# Antibody mutants against a bacterial DUF3301 domain-containing protein

Target, DUF3301 domain-containing protein: MLNYIVFFLIVGLIWYWWNSISAYEIAYKKAKAACGRLELQFLDDTLDVIKFRLVRHPHGYMQISRVYEFEFSSDGNSRYKGYVTLHGQKYEHIDMDAYRIEEKEV

Starting Fv, numbered sequentially along each chain: VH: QVQLQQSGAEVKKPGSSVKVSCKASGGTFSSYAISWVRQAPGQGLEWMGGILVIIDKLNYAQKFQGRVTITADESTSTAYMELSSLRSEDTAVYYCAQRASEYDDLAYWGKGTLVTVSS VL: SYVLTQPPSASGTPGQRVAISCSGSNSYIGKEPIHWYQQLPGAAPKLLIYSDSNRASGVPDRFSGSNSGTSASLAISRLQSEDEADYYCAAYILLLSSWVFGGGTKVTVL

The two are predicted to dock like this:
């Protein structure tokens, strides 16, 4: 009885850990691709989860929503923040804090 | 399937404010990136601002900065756009639209709310 | 700063091919994906093409999109009378956290 309870707890923790690593990798790829596309320096090791939520999937089951914050630079000196949102392991949105890059009037 | 239901048409006087609602259904509201887009009669589409609901991140078009306020109420799955100091040139149809997952496009649109500003 | 330019109008006869260009300031057209919206008279805009060339669900295959890196294009082959509408290109400018819409192109079916 107790051995089965401990076993399922361990299996659940391993699954949660594996799911978290998979979500991180997806967020990392999306952030890096966006920075590459825009010719920005993605600051490695800055990707970190800032929010968790339990949300309802459209098919009725529950899943964990995660928001990852990352940092990037245009000139190597300034740091700006971006955000990647995932539901479970599915990419939802990427966004960045706004900043001026060329125009005097925006 | 995401559906966006907007509040009804309004007639306002210059100098007043208007608050348009956008109720979402068929998805997870906290994951929504809601944008507000207006269209004056015979004119093109003009983005006003948006909100990323899950982290309450707001962005406003510079033209409307200071006059527009975008909010979201997760308990009712409703986003709001309030435009203050109304002028006659603010007469337009105001749309809410949700940025789709995966492709970052505006896939889902409300039917629009006509706001008429006349003295 | 970020402007998307479209021709104000385009026309064709039924069965013809019509193409609408979308060009951007500062050559950012190749940096951000371009989306296309159809707006029928009296209706809300409807997503037609996303990320340069992908058709939205339910969009006929006679609609196609492309992006050469300097200009995006929407093409309507086998033009039909129901294609008479306004068409907008748009992009989400990630660094400004802002949407930009082109001025729109009115397609007339002669």
């Amino acid at each position: 009885m107790l051995n089965y309870i401990v076993f399922f707890l361990i299996v659940g923790l391993i699954w949660y850990w594996w799911n978290s690593i998979s979500a991180y990798e997806i967020a990392y790829k999306k952030a890096k691709a966006a920075c590459g596309r825009l010719e920005l320096q993605f600051l490695d090791d800055t990707l970190d989860v800032i929010k968790f939520r339990l949300v309802r999937h459209p098919h009725g089951y529950m899943q964990i929503s995660r928001v990852y914050e990352f940092e990037f630079s245009s000139d190597g000196n300034s740091r700006y923040k971006g955000y990647v949102t995932l539901h479970g392991q599915k990419y939802e949105h990427i966004d960045m804090d706004a900043y001026r890059i060329e125009e005097k009037e925006v | 399937q995401v559906q966006l239901q907007q509040s009804g048409a309004e007639v306002k006087k210059p100098g007043s404010s208007v608050k348009v609602s956008c109720k979402a259904s068929g998805g997870t509201f906290s994951s929504y990136a809601i944008s507000w887009v207006r269209q004056a009669p015979g004119q093109g589409l003009e983005w006003m601002g948006g909100i990323l609901v899950i982290i309450d991140k707001l962005n406003y078009a510079q033209k409307f900065q200071g006059r527009v306020t975008i909010t979201a109420d997760e308990s009712t799955s409703t986003a709001y756009m309030e435009l203050s100091s109304l002028r006659s040139e603010d007469t337009a149809v105001y749309y809410c639209a949700q940025r789709a997952s995966e492709y970052d496009d505006l896939a889902y649109w409300g039917k629009g709310t006509l706001v008429t500003v006349s003295s | 700063s970020y402007v998307l330019t479209q021709p104000p109008s385009a026309s064709g006869t039924p069965g013809q091919r019509v193409a609408i260009s979308c060009s951007g300031s500062n050559s950012y057209i190749g940096k951000e994906p371009i989306h296309w919206y159809q707006q029928l008279p009296g209706a809300a805009p409807k997503l037609l093409i996303y990320s340069d060339s992908n058709r939205a669900s339910g969009v006929p295959d006679r609609f196609s999109g492309s992006n050469s890196g300097t200009s995006a294009s929407l093409a309507i082959s086998r033009l039909q009378s129901e294609d008479e509408a306004d068409y907008y290109c748009a992009a989400y400018i990630l660094l400004l956290s802002s949407w930009v819409f082109g001025g729109g192109t009115k397609v007339t079916v002669l």

All structures and binding effects described here were predicted, not measured.

## Mutant 1

VH S31V/VL L94M changed a CDR-H1 serine with a backbone hydrogen bond to target His93, and a CDR-L3 leucine lying against target Leu38 and Ile94 to Met96. The modelled interface improved, and this became the current lead.

VH Val31 only grazed the target, while VL Met94 kept the hydrophobic contacts and, like neighbouring VL Leu95, gained a backbone hydrogen bond. Flexible methionine may have let the main chains settle together, though neither mutation was tested alone.

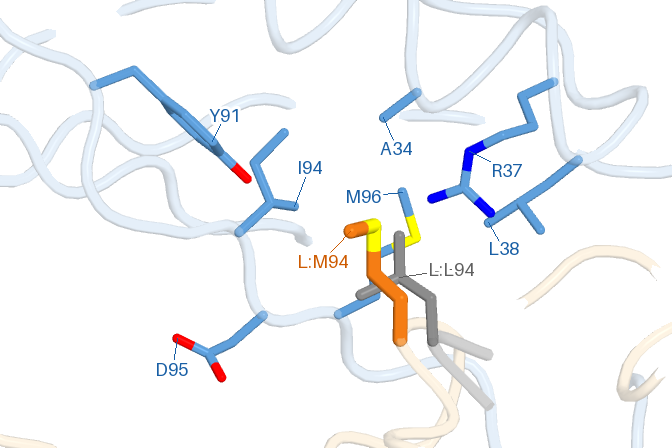
VL L94M near target Leu38, Ile94 and Met96, with the old side chain gray, the new one orange and target residues blue. Dashes in these pictures mark polar contacts in a single prediction; the text follows the consensus of the predictions, so the two can differ.

## Mutant 2

VH V31L/I54L replaced the lightly engaged Val31 and a CDR-H2 isoleucine resting on target Arg53, Ser65 and Val67. The predicted effect was negative.

VH Leu31 made no lasting contact, VH Leu54 lost target Ser65, and the new CDR-L3 backbone bonds disappeared. Beta-branched side chains may fit better at one or both positions.

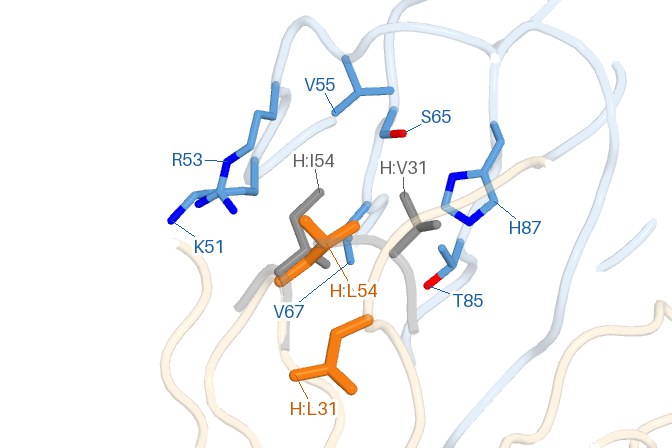
VH V31L/I54L with target Arg53, Ser65, Val67 and His87.

## Mutant 3

VH S30D/N59T/VL S97N altered VH Ser30 and Asn59, both marginal contacts, and CDR-L3 Ser97, which hydrogen-bonded to the backbone of target Met96. By the model, this mutant was far less likely to bind.

No reliable pose emerged. Disturbing the serine's bond was a plausible cause, since the other positions contributed little.

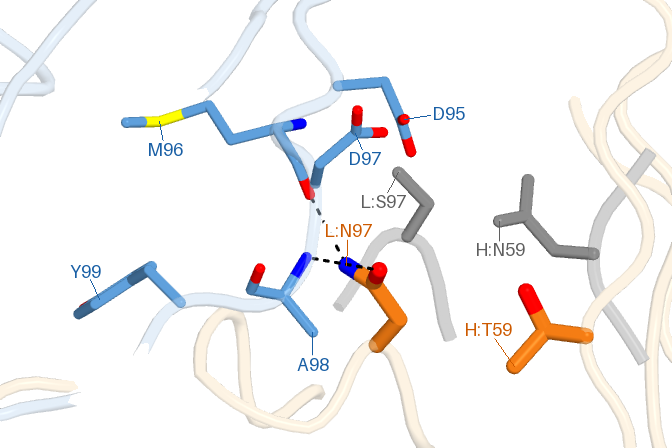
VH N59T/VL S97N beside target Asp95 to Tyr99.

## Mutant 4

VH I54D/VL K31A removed the isoleucine over target Val67 and a CDR-L1 lysine whose backbone bonded to target Arg37. The modelled interface deteriorated.

VH Asp54 formed a salt bridge with target Arg53 and hydrogen bonds to Ser65 and His87, and VL Ala31 kept its backbone bond. However, the pose shifted and the Val67 contact went. The polar gains perhaps could not repay the cost of desolvating a carboxylate.

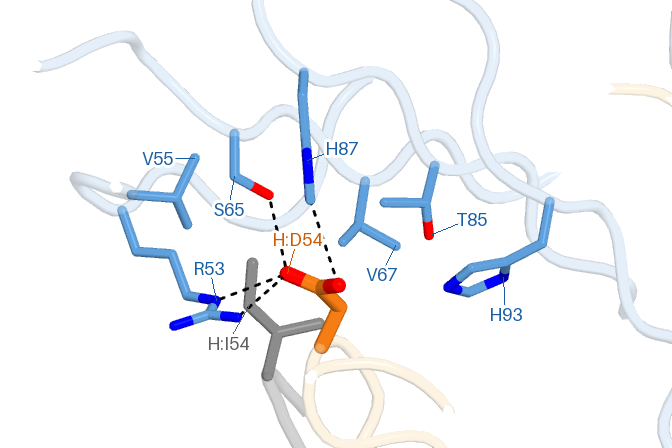
VH I54D among target Arg53, Ser65, Thr85 and His87.

## Mutant 5

In VH L52R/VL M94N, the outgoing CDR-H2 leucine touched target His93, and the methionine covered target Leu38, Ile94 and Met96. The predicted effect was strongly negative.

The complex could not be modelled with confidence. Both mutations put polar groups where hydrophobic ones had sat, and either might have been responsible.

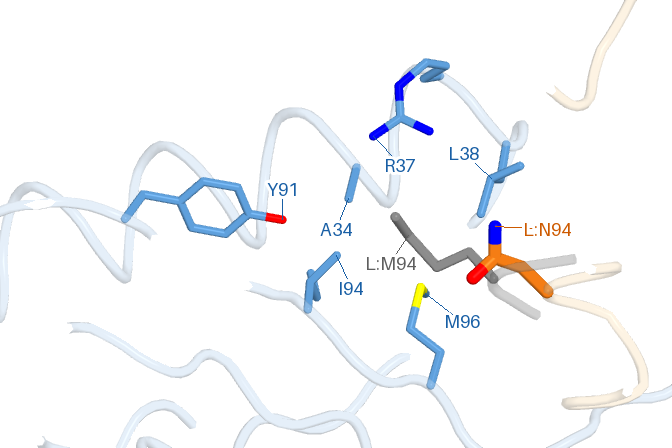
VL M94N facing target Leu38, Ile94 and Met96.

## Mutant 6

VH E102V/VL K31Y/S97M replaced a CDR-H3 glutamate lying against target Tyr91, along with the VL residues bonded to target Arg37 and Met96. Binding became much less likely, by the model.

Without a dependable pose the effects could not be separated, although methionine lacks the hydroxyl that VL Ser97 probably used.

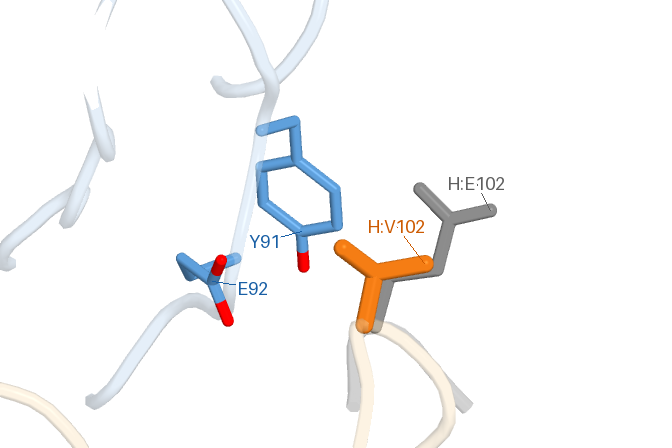
VH E102V, laid onto the earlier design's pose, beside target Tyr91 and Glu92.

## Mutant 7

VL N26Y/S97Y put tyrosines in place of a CDR-L1 asparagine that brushed target Glu102 and Glu105, and the serine bonded to target Met96. The modelled interface deteriorated sharply.

No convincing pose remained. A ring may have been too bulky so near the target's main chain.

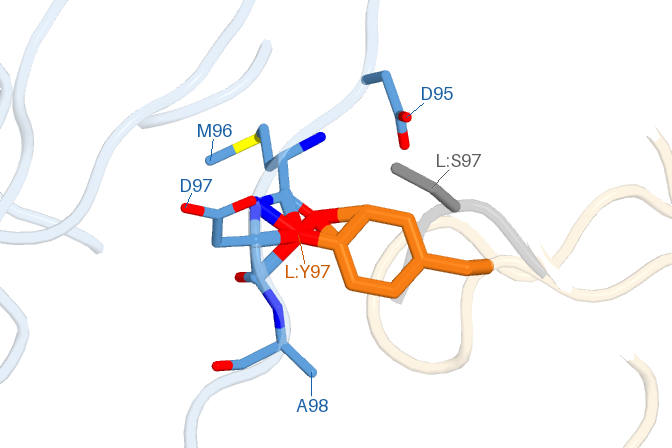
VL S97Y next to target Asp95 to Ala98.

## Mutant 8

VH I54Q/I55F/VL S97N changed that serine again, with the CDR-H2 isoleucines covering target Lys51, Arg53, Ser65, Val67 and Tyr83. The predicted effect was heavily negative.

Placement was again uncertain. VL S97N, shared with mutant 3, was a suspect, but so was reshaping the hydrophobic loop tip.

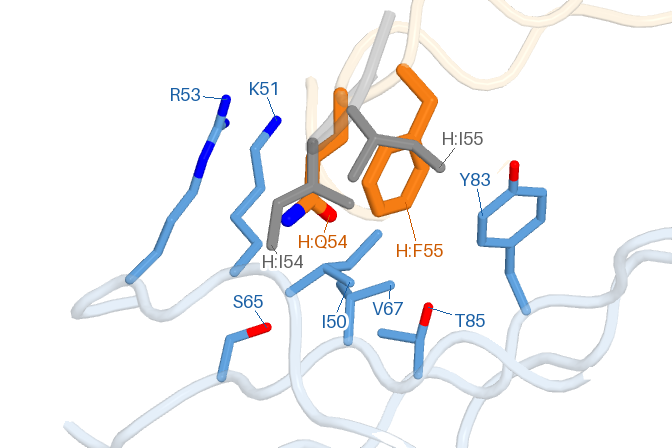
VH I54Q/I55F over target Lys51, Arg53, Val67 and Tyr83.

## Mutant 9

VH R99A/VL L96F removed a CDR-H3 arginine that hydrogen-bonded to target His93 and paired with Asp95, and enlarged a CDR-L3 leucine touching target Tyr99 and Glu102. The model made this mutant far less likely to bind.

VH Ala99 only skimmed target Glu92, and VL Phe96 found no stable partner. Losing the salt bridge probably mattered most, as alanine offers neither reach nor charge.

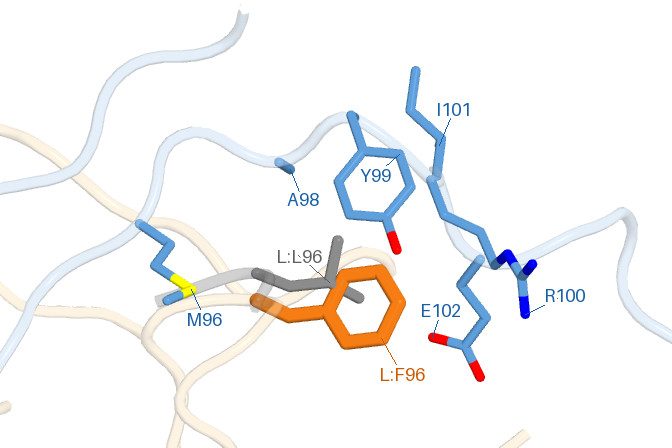
VL L96F near target Ala98, Tyr99 and Glu102.

## Mutant 10

VH S30D/VL M94D/L95I changed the peripheral VH Ser30, the methionine over target Leu38, and a leucine contacting target Leu40, Phe72, Met96 and Ala98. The modelled interface deteriorated severely.

No trustworthy pose was found. As with asparagine in mutant 5, a polar residue at VL 94 probably suited its hydrophobic surroundings poorly.

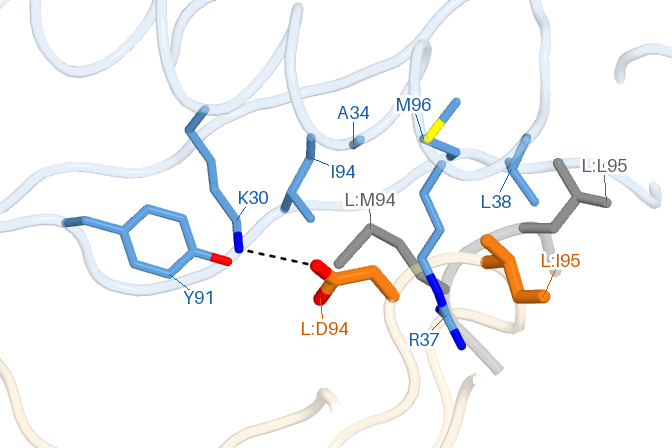
VL M94D/L95I with target Ala34, Leu38, Ile94 and Met96.

## Mutant 11

VH A107E/VL L96F combined a CDR-H3 position without steady target contact and the leucine beside target Tyr99 and Glu102. The predicted effect was positive, making this the current lead.

VL Phe96 now lay against target Ala98, while VH Glu107 stayed unengaged. The ring may have added useful nonpolar contact, though an indirect contribution from the glutamate was possible. Its acceptance here pointed to VH R99A as the problem in mutant 9.

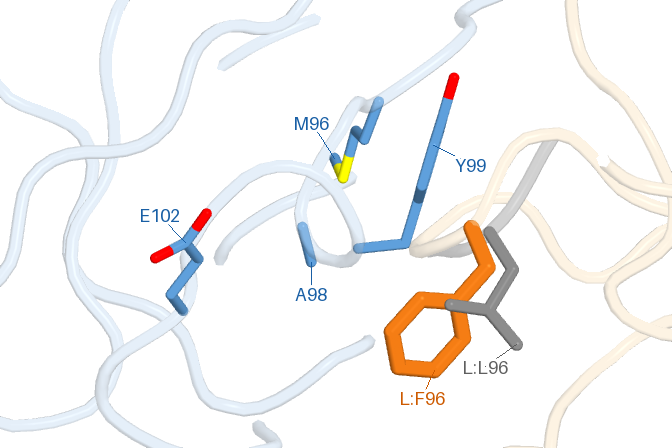
VL L96F beside target Ala98 and Tyr99.

## Mutant 12

VH L52W/VL Y92F/F96L altered the leucine on target His93, a CDR-L3 tyrosine hydrogen-bonded to target Asp95, and the phenylalanine on target Ala98. By the model, binding was much less likely.

The pose became unreliable. Crowding by tryptophan, the missing tyrosine hydroxyl or the reversion could each have contributed.

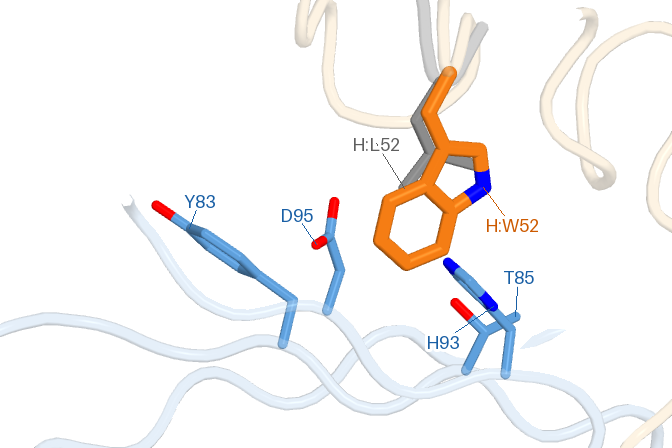
VH L52W near target Tyr83, Thr85, His93 and Asp95.

## Mutant 13

VH A33T/L52I/L58T changed CDR-H1 Ala33, which grazed target His93, Leu52, which rested on it, and CDR-H2 Leu58, which had no lasting contact. The modelled interface improved, and the current lead took all three mutations.

VH Ile52 touched target Asp95 instead, while the threonines made little or no contact. These contacts did not explain the gain.

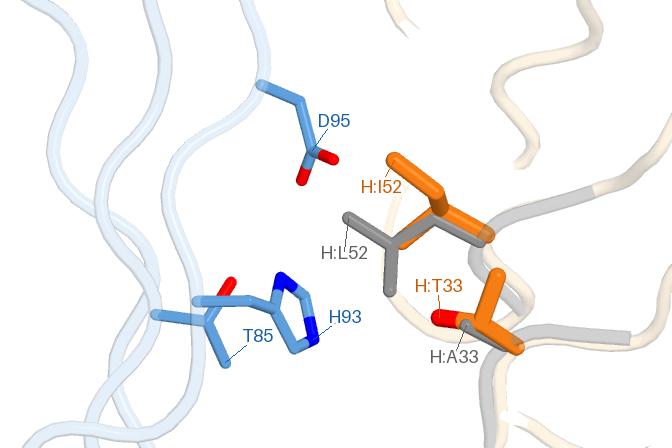
VH A33T/L52I with target Thr85, His93 and Asp95.

## Mutant 14

VL K31R/F96L replaced the lysine, now salt-bridged to target Glu39, and the phenylalanine against target Ala98 and Tyr99. Although both were modest substitutions, the predicted effect was strongly negative.

VL Arg31 kept the backbone bond to target Arg37 but bonded to the Leu38 backbone instead of pairing with Glu39. VL Leu96 touched only target Glu102, and VL Tyr28 and Met94 lost target Leu38. Keeping the charge apparently did not preserve the geometry, though the reversion may have shared the blame.

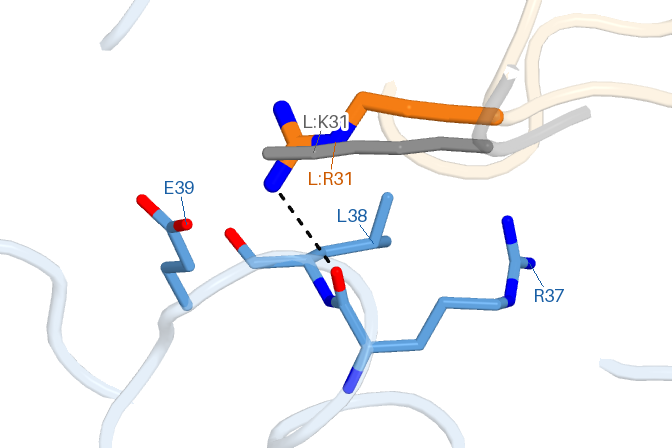
VL K31R beside target Arg37, Leu38 and Glu39.

## Mutant 15

VL Y92W/S97A removed the hydroxyl-bearing residues bonded to target Asp95 and the Met96 backbone. The modelled interface deteriorated drastically.

No credible pose was obtained. Small alanine was unlikely to clash, so lost hydrogen bonds or the tryptophan's bulk seemed better explanations.

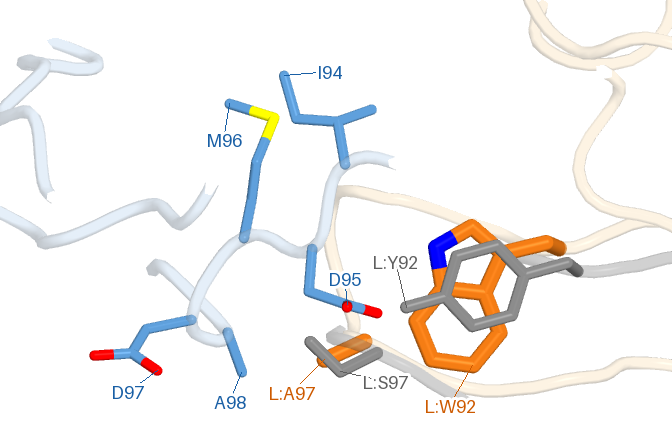
VL Y92W/S97A along target Ile94 to Ala98.

## Mutant 16

VH T28W/S101K changed a CDR-H1 threonine touching target Val55 and a CDR-H3 serine hydrogen-bonded to target Lys90. This mutant was far less likely to bind, by the model.

VH Trp28 spread across target Val55 to Pro58 and bonded to the Arg56 backbone, while VH Lys101 merely brushed target Glu92. Repulsion from target Lys90 may have outweighed the larger footprint.

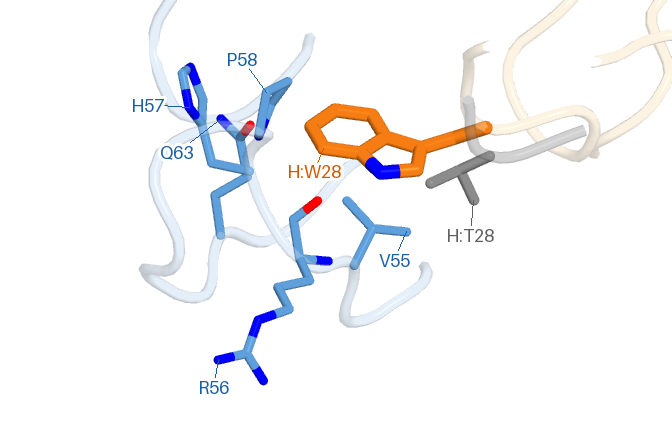
VH T28W alongside target Val55 to Pro58.

## The best design and what the target wants

Mutant 13 was the best overall, with a confidently modelled interface and a far better predicted standing than the start. It carried VH S31V/A33T/L52I/L58T/A107E and VL L94M/L96F.

Its sequence: VH: QVQLQQSGAEVKKPGSSVKVSCKASGGTFSVYTISWVRQAPGQGLEWMGGIIVIIDKTNYAQKFQGRVTITADESTSTAYMELSSLRSEDTAVYYCAQRASEYDDLEYWGKGTLVTVSS VL: SYVLTQPPSASGTPGQRVAISCSGSNSYIGKEPIHWYQQLPGAAPKLLIYSDSNRASGVPDRFSGSNSGTSASLAISRLQSEDEADYYCAAYIMLFSSWVFGGGTKVTVL

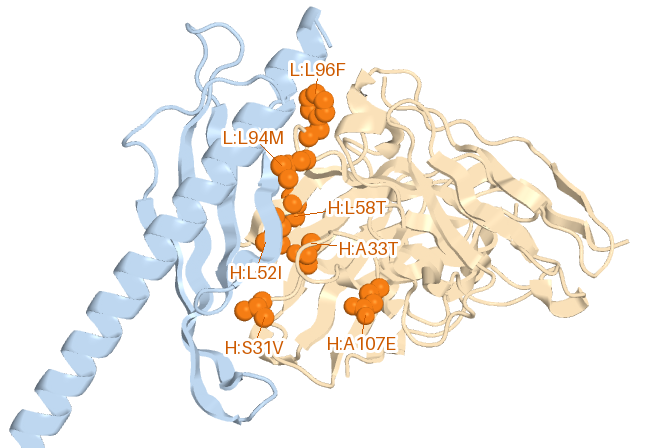
The whole final complex, with the target pale blue, the binder pale orange and side chains differing from the start as orange spheres.

The predictions favor a hydrophobic CDR-L3, with Met94, Leu95 and Phe96 covering target Leu38, Phe72 and Ile94 to Tyr99 and pairing with the target's backbone. In VH, they favor Val31 and isoleucines at 52, 54 and 55, the last two over target Val67.

The favored polar partners are VH Arg99 and VL Tyr92 for target Asp95, VL Ser97 for the Met96 backbone, VL Lys31 for Glu39 and VH Ser101 for Lys90. The salt bridges from VH Glu74 to target Arg53 and VL Glu32 to target Arg37 were never tested by mutation.

The predictions argue against polar residues at VH 54 or VL 94, bulky ones at VH 52, lysine at VH 101, and replacing VH Arg99 or VL Ser97. Because mutations always came in groups, each of these preferences remains an inference.